# Tuning a minibinder against a Lachnospiraceae response regulatory domain-containing protein

The target is a response regulatory domain-containing protein from Lachnospiraceae.

Target sequence: MNSDLSDSIAEKTVSCLLIDDRQDKNWLVEVLKLFLYEEKEIELGCLNNEIDAINLAFDLGFRLIEIKPSLTRLKGTTKMLDLRKIMSSKEDSLFPFFFINIDDGIIADQYCGELLIYKKEKFDLITDILKRNNVKFHY

Starting minibinder: SRRRLVLDLLYNGVTGGPNSDELMARLRDAVFAGDEDDIVETLREIADEIEDQQPELAEEIRRDASQ

Backbone model:
Amino acid sequence: MNSDLSDSIAEKTVSCLLIDDRQDKNWLVEVLKLFLYEEKEIELGCLNNEIDAINLAFDLGFRLIEIKPSLTRLKGTTKMLDLRKIMSSKEDSLFPFFFINIDDGIIADQYCGELLIYKKEKFDLITDILKRNNVKFHY
Amino acid sequence: SRRRLVLDLLYNGVTGGPNSDELMARLRDAVFAGDEDDIVETLREIADEIEDQQPELAEEIRRDASQ
């Protein structure tokens, strides 16, 4: 557990643990759009055996930055994140990647089912989106 | 939680003995398969591998593998 996040004077991070049996991903589109209007760096993480996800990241224009024994890390910008392409992923997943990290904004973590939000003002907007879309969550 | 620990390990990797890369690949495979028993077993082996260099992390891994 990394406690440095709780010690930040300038920023506070808040996480939402998602508990949802959903087929409709409109809420995730609304959440991600909150961060796409500014040009920011994005890191995508994929398990090394998630070949379709890695190929999609390359097709979007992301660049490989590191291949670890278990994870492939790719980097790009918010302009490269084509929501229509990523939301066409398999029914059982929110998006094709293991995680999406929009720098200084949000980490969407598919494995933990968690949104780690770095901006307090975005947190309130995100929880409103989750509520309007009947997404179950807790802090 | 166990899943948060697993994500952190997959992202950061571990500095350990000669089997560290192989154990990380096994963790990835267990996660991909959704095989929780295999995840727990692999976590325990990771803890054993890194204990000399990172005893506090090894203890955290063992604790989270138990729950």
């Amino acid at each position: 557990m990394n406690s440095d996040l709780s010690d930040s004077i300038a920023e506070k991070t808040v996480s939402c643990l998602l508990i949802d049996d959903r087929q409709d991903k409109n809420w995730l589109v609304e959440v991600l759009k909150l961060f796409l209007y500014e040009e920011k760096e994005i890191e995508l993480g994929c398990l090394n055996n998630e070949i379709d996800a890695i190929n999609l990241a390359f097709d979007l224009g992301f660049r490989l930055i590191e291949i670890k024994p278990s994870l492939t890390r790719l980097k790009g910008t918010t302009k490269m994140l084509d929501l229509r392409k990523i939301m066409s992923s398999k029914e059982d997943s929110l998006f094709p990647f293991f995680f999406i990290n929009i720098d200084d904004g949000i980490i969407a973590d598919q494995y933990c089912g968690e949104l780690l939000i770095y901006k307090k003002e975005k947190f309130d907007l995100i929880t409103d989106i989750l509520k309007r879309n009947n997404v179950k969550f807790h802090y | 939680s166990r899943r948060r620990l697993v994500l952190d390990l997959l992202y950061n990797g571990v500095t350990g003995g000669p089997n560290s890369d192989e154990l990380m690949a096994r963790l990835r495979d267990a996660v991909f398969a959704g095989d929780e028993d295999d995840i727990v077993e692999t976590l325990r082996e990771i803890a054993d591998e890194i204990e000399d260099q990172q005893p506090e992390l090894a203890e955290e891994i063992r604790r989270d593998a138990s729950q």

All structures and binding outcomes here are computed predictions, not measurements.

## Polar contacts of the first helix

The binder's Tyr11 hydrogen-bonds to the target's Glu43, rests against Glu43, Leu71 and Phe99, and makes a backbone hydrogen bond to Lys68. Is the Tyr11 to Phe variant a weaker or stronger partner for the target?

Weaker, the prediction suggests, so the starting sequence remains our working design. The variant has no reliable bound structure to inspect. Since Phe keeps the ring and lacks only the hydroxyl, we can infer that the bond to target Glu43 matters.

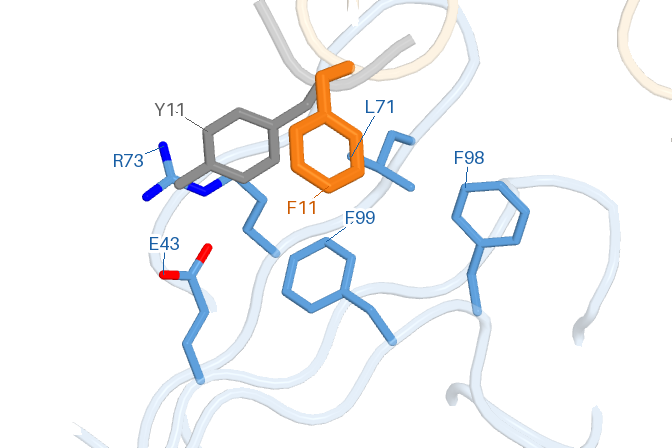
Binder Tyr11 (gray) to Phe (orange), with target Glu43, Leu71, Arg73, Phe98 and Phe99 in blue. Only one of the repeated predictions is pictured each time, with dashes for its possible hydrogen bonds; the text counts only contacts that most of the models share.

On the same helix, binder Arg4 forms salt bridges with target Asp109 and Glu114 and lies against Cys112. If we rank Arg4 to Met against the working design, which binds more strongly?

The working design, by a wide predicted margin. The variant cannot be placed with confidence. Met is long and flexible but uncharged, so losing the salt bridges is the likely cost.

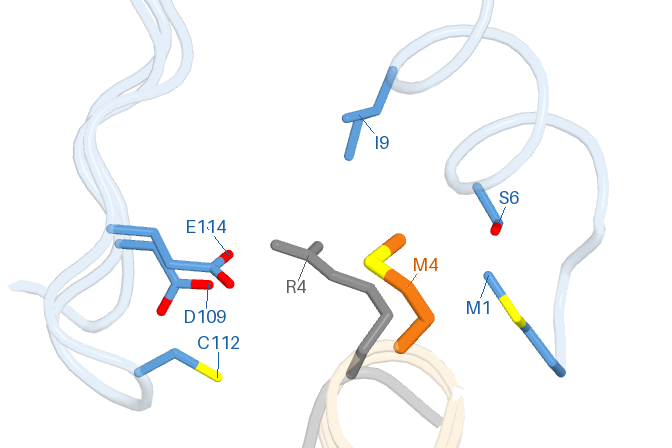
Binder Arg4 to Met, with target residues including Asp109, Cys112 and Glu114.

## Aromatic contacts and their surroundings

Phe32, on the binder's second helix, covers target Leu47, Asn49 and Glu50. Would we anticipate that Phe32 to Lys binds less well than the working design?

Yes, weaker binding is predicted, and no dependable placement emerges. Lys might in principle pair with target Glu50, but it is probably a poor substitute for a broad ring over Leu47.

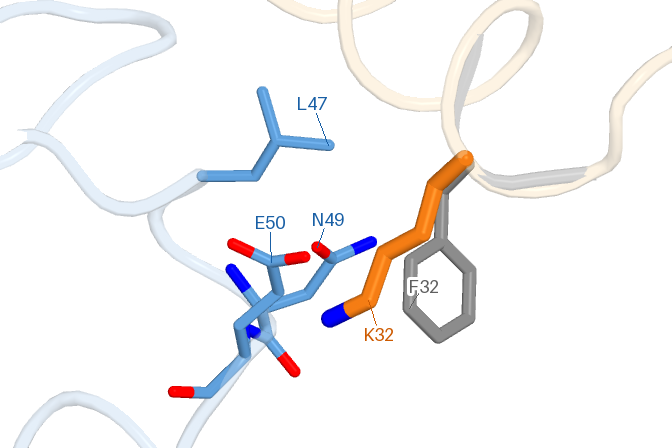
Binder Phe32 to Lys, laid onto the earlier design's pose beside target Leu47, Asn49 and Glu50.

Return to binder Tyr11, with its hydroxyl at target Glu43 and its ring against Leu71 and Phe99. Would Tyr11 to Lys compromise the binder's hold?

Yes, the predicted hold is far weaker. The new contacts are uncertain, but a positive charge seems unable to make up for the missing ring. Phe costs less here, which suggests that both the ring and the hydroxyl contribute.

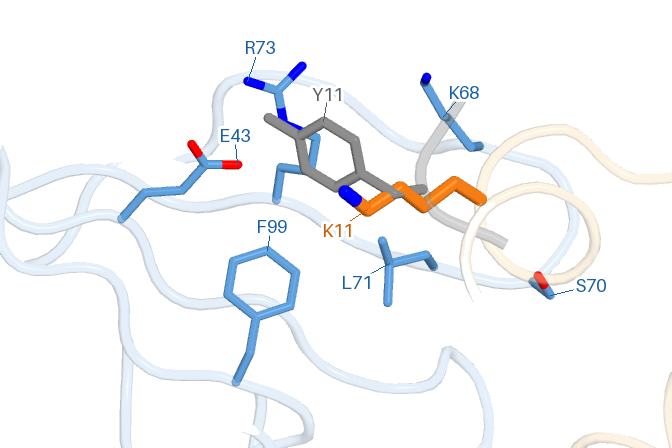
Binder Tyr11 to Lys, with target residues including Glu43, Lys68, Leu71 and Phe99.

Binder Asp29, about a turn from Phe32, only grazes target Asn49. What do you think: does Asp29 to Thr push affinity up or down?

Down, by prediction, with no trustworthy bound structure. So faint a contact hardly explains the loss. One possibility is that Thr, which branches close to the backbone, sits poorly in this helix.

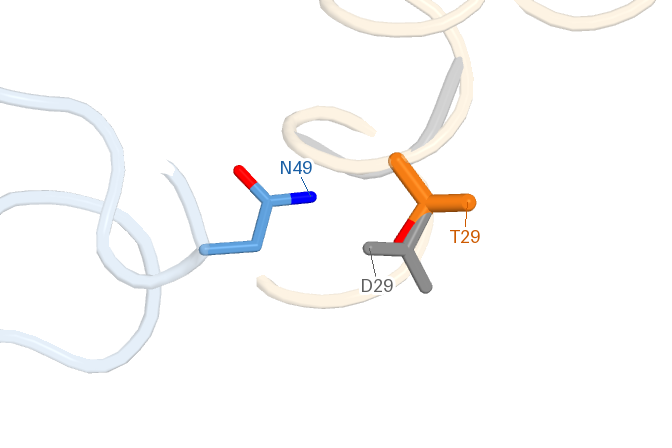
Binder Asp29 to Thr, laid onto the earlier design's pose near target Asn49.

## The first helix along target Phe98, Tyr111 and Cys112

Binder Leu7 nestles among target Phe98, Asp109 and Cys112. Weaker or stronger: the binder with Leu7 to Phe?

Much stronger, as computed, and this variant becomes the working design. Phe7 keeps those neighbors and also reaches target Phe99, while binder Leu10 settles against target Ser70. The larger ring probably fills space beside the target's aromatic side chains that Leu leaves open.

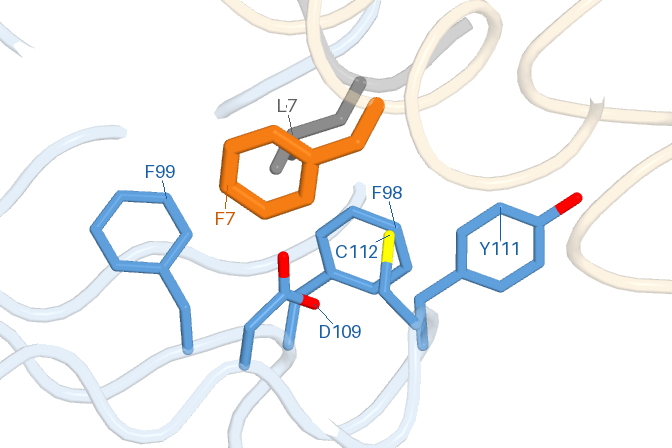
Binder Leu7 to Phe, with target Phe98, Phe99, Asp109, Tyr111 and Cys112.

Binder Phe7 now touches target Phe98, Phe99, Asp109 and Cys112. Does Phe7 to Pro make a weaker or stronger partner?

A far weaker one is predicted, with no clear way of docking. Pro removes the aromatic ring and lacks the backbone amide hydrogen that a helix uses, so both packing and helix shape may suffer.

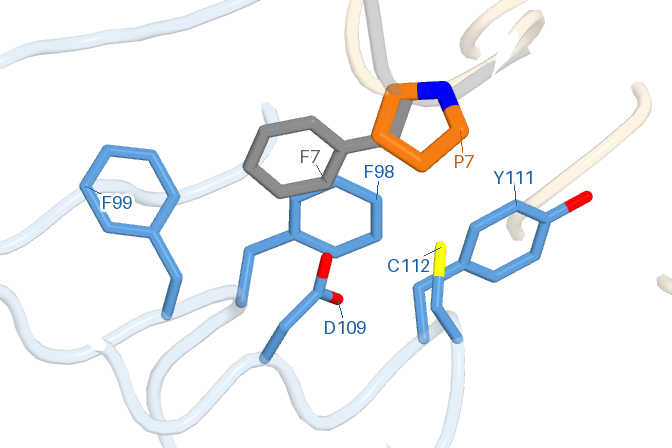
Binder Phe7 to Pro, laid onto the earlier design's pose among target Phe98, Phe99, Asp109, Tyr111 and Cys112.

Binder Arg4 still pairs with target Asp109 and Glu114 and touches Cys112. Set Arg4 to Pro beside the working design: which binds more strongly?

The working design is predicted to be far stronger. Pro4 keeps only the contact with target Cys112. Binder Arg3 loses its hydrogen bond to target Tyr111 and its contact with Cys112, and the backbone bond to target Ser70 passes from binder Leu10 to Met24. The missing salt bridges are the likely cause, perhaps compounded by a distorted helix.

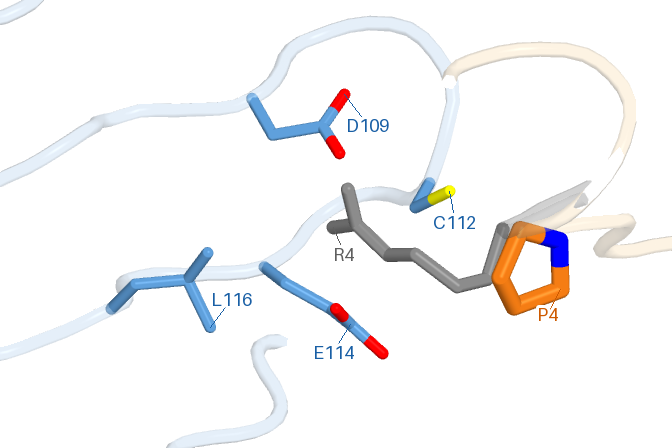
Binder Arg4 to Pro, with target Asp109, Cys112, Glu114 and Leu116.

Binder Leu10 fits against target Ser70, Leu71 and Phe98, and its backbone hydrogen-bonds to Ser70. Should we expect Leu10 to Tyr to bind less well?

Yes, much weaker binding is expected. No convincing complex is available to show why, but a space that suits Leu may be too tight for a long, rigid ring.

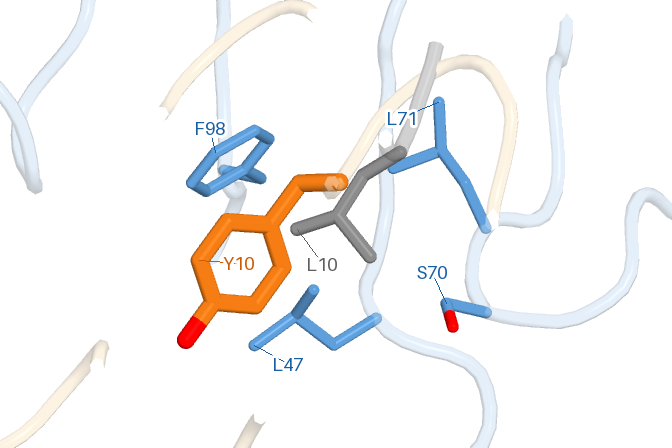
Binder Leu10 to Tyr, with target Leu47, Ser70, Leu71 and Phe98.

Binder Val6 leans on the target's Tyr111. Is Val6 to Met likely to compromise the hold?

Yes, the modelled hold weakens greatly. Met6 still meets target Tyr111, but binder Leu10 loses its bond and packing with target Ser70, and binder Val31 leaves target Phe98. Although binder Met24 picks up a backbone bond to target Ser70, the longer side chain at position 6 may push its neighbors out of place.

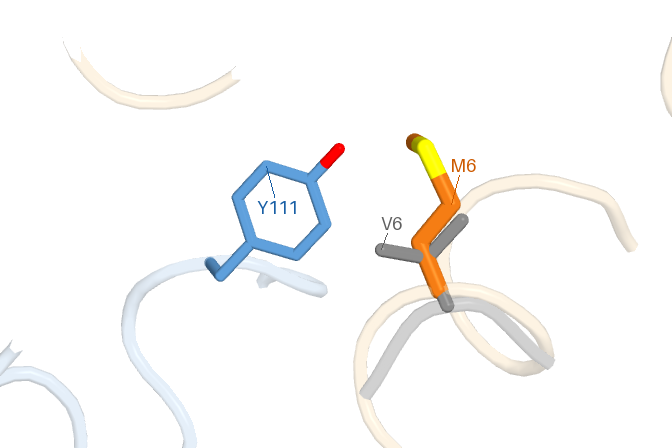
Binder Val6 to Met, beside target Tyr111.

Consider binder Arg4 again, bridging to target Asp109 and Glu114 alongside Cys112. In your view, does Arg4 to Tyr move affinity up or down?

Predicted affinity goes down. Tyr4 merely brushes target Cys112, and other contacts slip, including the packing of binder Tyr11 on target Glu43. The penalty is milder than with Met or Pro, but every uncharged replacement tried loses ground, pointing to a need for positive charge.

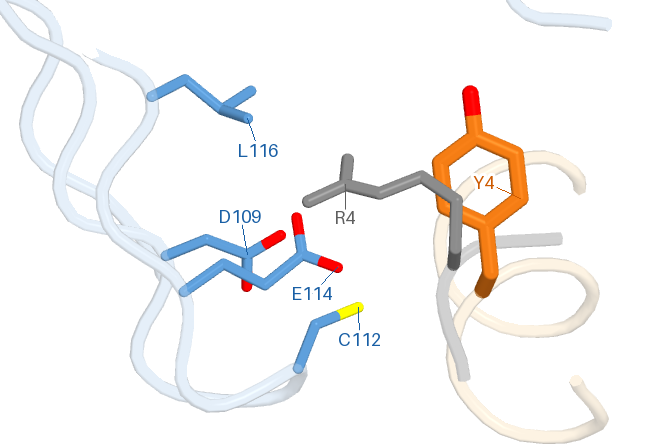
Binder Arg4 to Tyr, with target Asp109, Cys112, Glu114 and Leu116.

## The target loop at Pro69

Asp21, on the binder's second helix, sits against target Pro69. Weaker or stronger: the binder with Asp21 to Leu?

Neither, by prediction, so the working design keeps Asp. Leu21 touches the same proline. Elsewhere contacts are traded: binder Arg28, for example, loses its bond to the backbone of target Pro69 and meets Asn49. This spot seems to accept either an acidic or a nonpolar side chain.

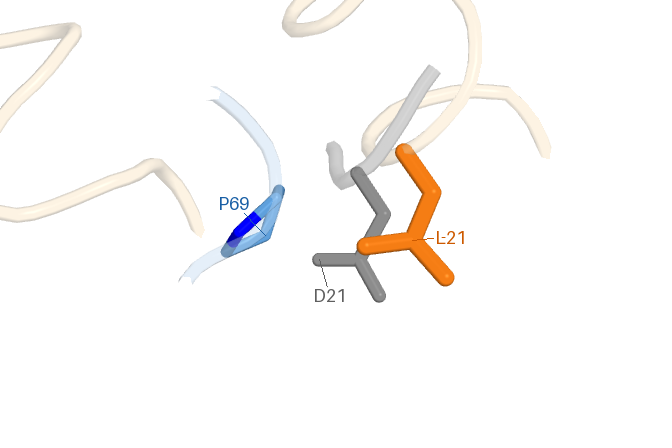
Binder Asp21 to Leu, beside target Pro69.

## The aromatic patch and the target's Tyr111 loop

Binder Phe7 lies among target Phe98, Phe99, Asp109 and Cys112. Is the Phe7 to Tyr variant a weaker or stronger partner?

Far weaker, it appears from the prediction. Tyr7 has the same neighbors, so its own contacts do not explain the drop. Binder Leu10, however, loses target Leu71 and its backbone bond to Ser70. The added hydroxyl may be costly to bury, or may shift the helix.

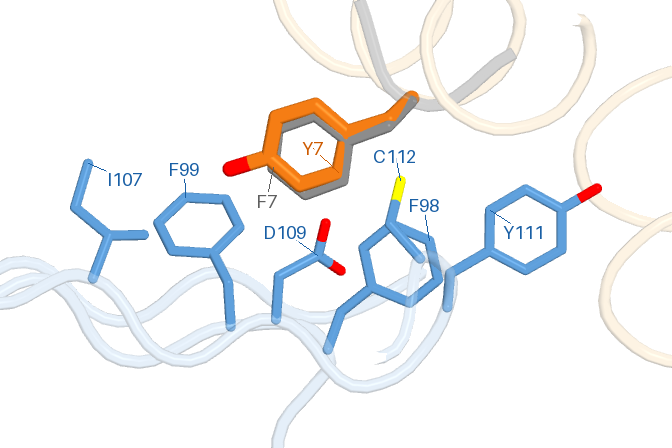
Binder Phe7 to Tyr, with target residues including Phe98, Phe99, Ile107 and Asp109.

Binder Arg3 hydrogen-bonds to the backbone of target Tyr111 and lies along Tyr111 and Cys112, close to the like charge of target Arg22. Between Arg3 to Glu and the working design, which binds more strongly?

The prediction heavily favors the working design. The variant docks differently, with Glu3 against target Phe58. A Glu side chain cannot donate the original hydrogen bond, and the target's nearby acidic residues may repel it.

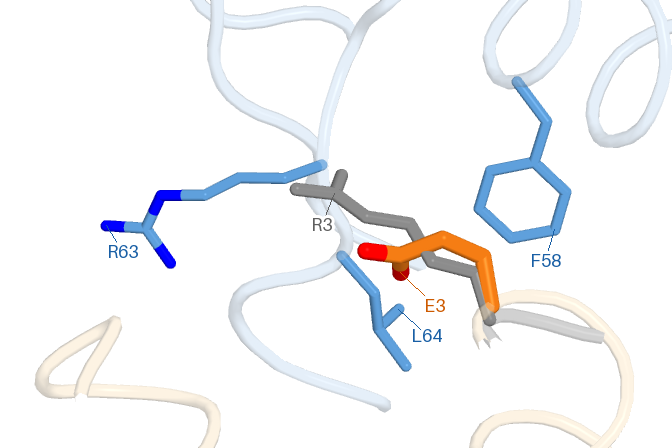
Binder Arg3 to Glu, with the old binder laid onto the new pose near target Phe58, Arg63 and Leu64.

Back at binder Leu10, the target neighbors are Ser70, Leu71 and Phe98. Would you anticipate poorer binding from Leu10 to Phe?

Yes, far poorer binding is predicted, and the bound arrangement is uncertain. Because Phe and Tyr both fare badly, the trouble is probably the size and shape of the ring rather than the hydroxyl.

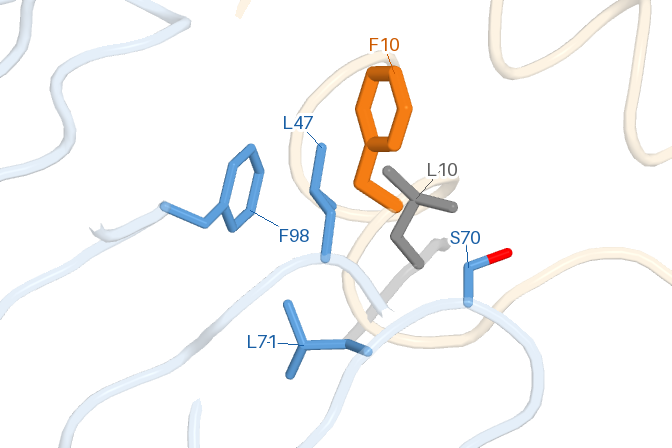
Binder Leu10 to Phe, with target Leu47, Ser70, Leu71 and Phe98.

The ring of binder Phe7 spans target Phe98, Phe99, Asp109 and Cys112. Would Phe7 to Asp loosen the binder's hold?

Yes, severely, according to the prediction, which offers no reliable placement. Asp would remove the aromatic packing and bring a negative charge beside target Asp109, both plausible penalties.

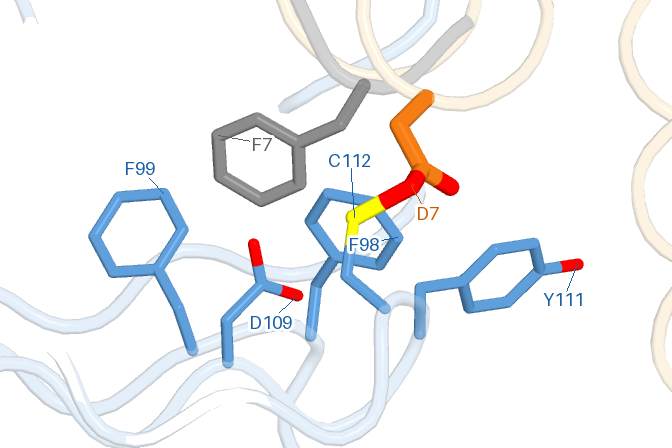
Binder Phe7 to Asp, with target Phe98, Phe99, Asp109, Tyr111 and Cys112.

Binder Arg3 both touches target Tyr111 and Cys112 and bonds to the Tyr111 backbone. Which way would you say Arg3 to Phe pushes affinity?

Sharply down, as computed. Phe3 preserves the packing but not the hydrogen bond, and binder Tyr11 stops packing against target Glu43. Together with the Glu result, this suggests that position 3 needs the hydrogen-bond donor or the positive charge of Arg.

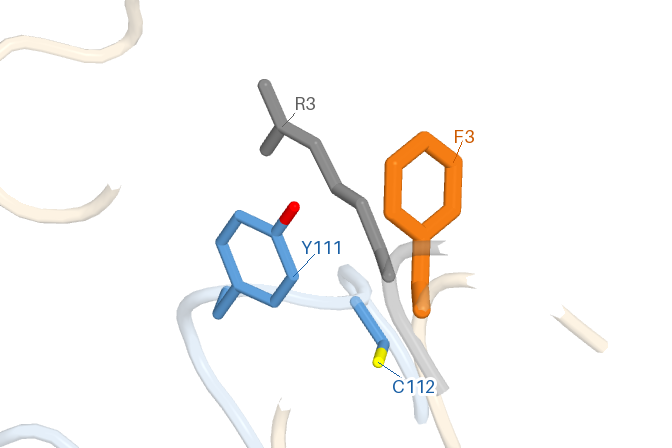
Binder Arg3 to Phe, with target Tyr111 and Cys112.

## The second helix near target Leu47 and Asn49

Binder Asp29 still makes only glancing contact with target Asn49. With Phe7 now in place, is the binder with Asp29 to Thr weaker or stronger?

Weaker again, by prediction. Thr29 also just skims target Asn49, so the local contact explains little. Farther away some contacts form, but binder Tyr11 loses its hydrogen bond to target Glu43, and binder Leu10 loses target Leu71 and its bond to Ser70. Thr may subtly alter how the helices sit.

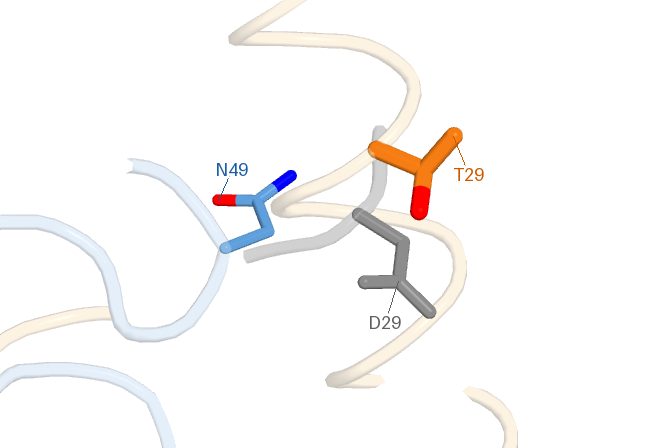
Binder Asp29 to Thr, beside target Asn49.

Binder Arg28 stretches across target Leu47, Asn48 and Ser70 and hydrogen-bonds to the backbone of Pro69. Is the Arg28 to Gly variant a weaker or stronger partner?

Stronger, the prediction indicates, and the replacement joins the working design. Gly28 scarcely reaches target Leu47 and Ser70, but binder Met24 now rests on target Pro69, and binder Val31 on target Leu47. Removing a bulky side chain may let the helix settle closer, outweighing both the lost bond and the usual cost of Gly in a helix.

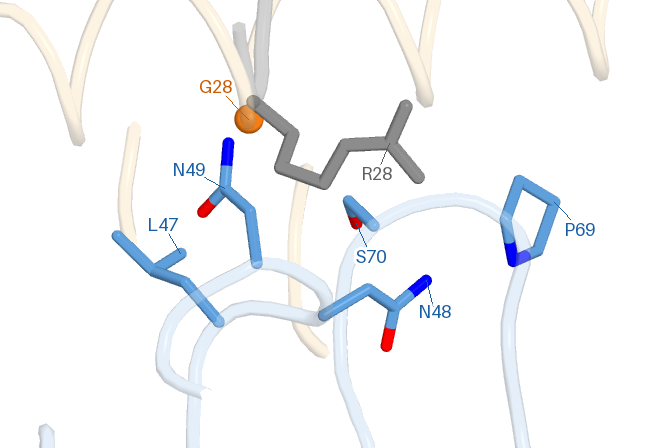
Binder Arg28 to Gly, with target Leu47, Asn48, Asn49, Pro69 and Ser70.

## The whole interface

The best design of the series carries Leu7 to Phe and Arg28 to Gly. It is predicted to bind far better than the start, with a confidently modelled interface.

Its sequence: SRRRLVFDLLYNGVTGGPNSDELMARLGDAVFAGDEDDIVETLREIADEIEDQQPELAEEIRRDASQ

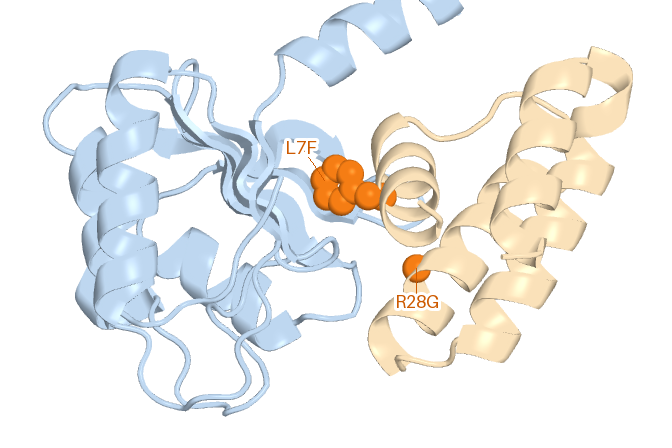
The final complex, with the target pale blue, the binder pale orange and the side chains that differ from the start as orange spheres.

So what does this target want? On the binder's first helix, the predictions favor closely fitted nonpolar side chains: Phe7 against target Phe98 and Phe99, Leu10 against target Leu71 and Phe98, and a compact Val6 on target Tyr111. Polar contacts flank them. Binder Arg3 bonds to the backbone of target Tyr111, and binder Arg4 pairs with target Asp109 and Glu114. Binder Tyr11 supplies a ring for packing and a hydroxyl that, in the final design, bonds to target Glu43 and Arg73.

On the second helix, the predictions favor aromatic Phe32 over target Leu47, and Gly rather than Arg at position 28, with binder Met24, Ala25 and Val31 lying against the target. They prefer Asp to Thr at position 29, which hydrogen-bonds to target Asn49 in the final design. Position 21 accepts Asp or Leu.

The predictions argue against giving up the binder's Arg3 or Arg4, putting Pro in the first helix, replacing interface rings with charged side chains, or enlarging Val6 or Leu10. They also warn against treating Phe and Tyr as interchangeable: the hydroxyl is favored at position 11 and strongly disfavored at position 7.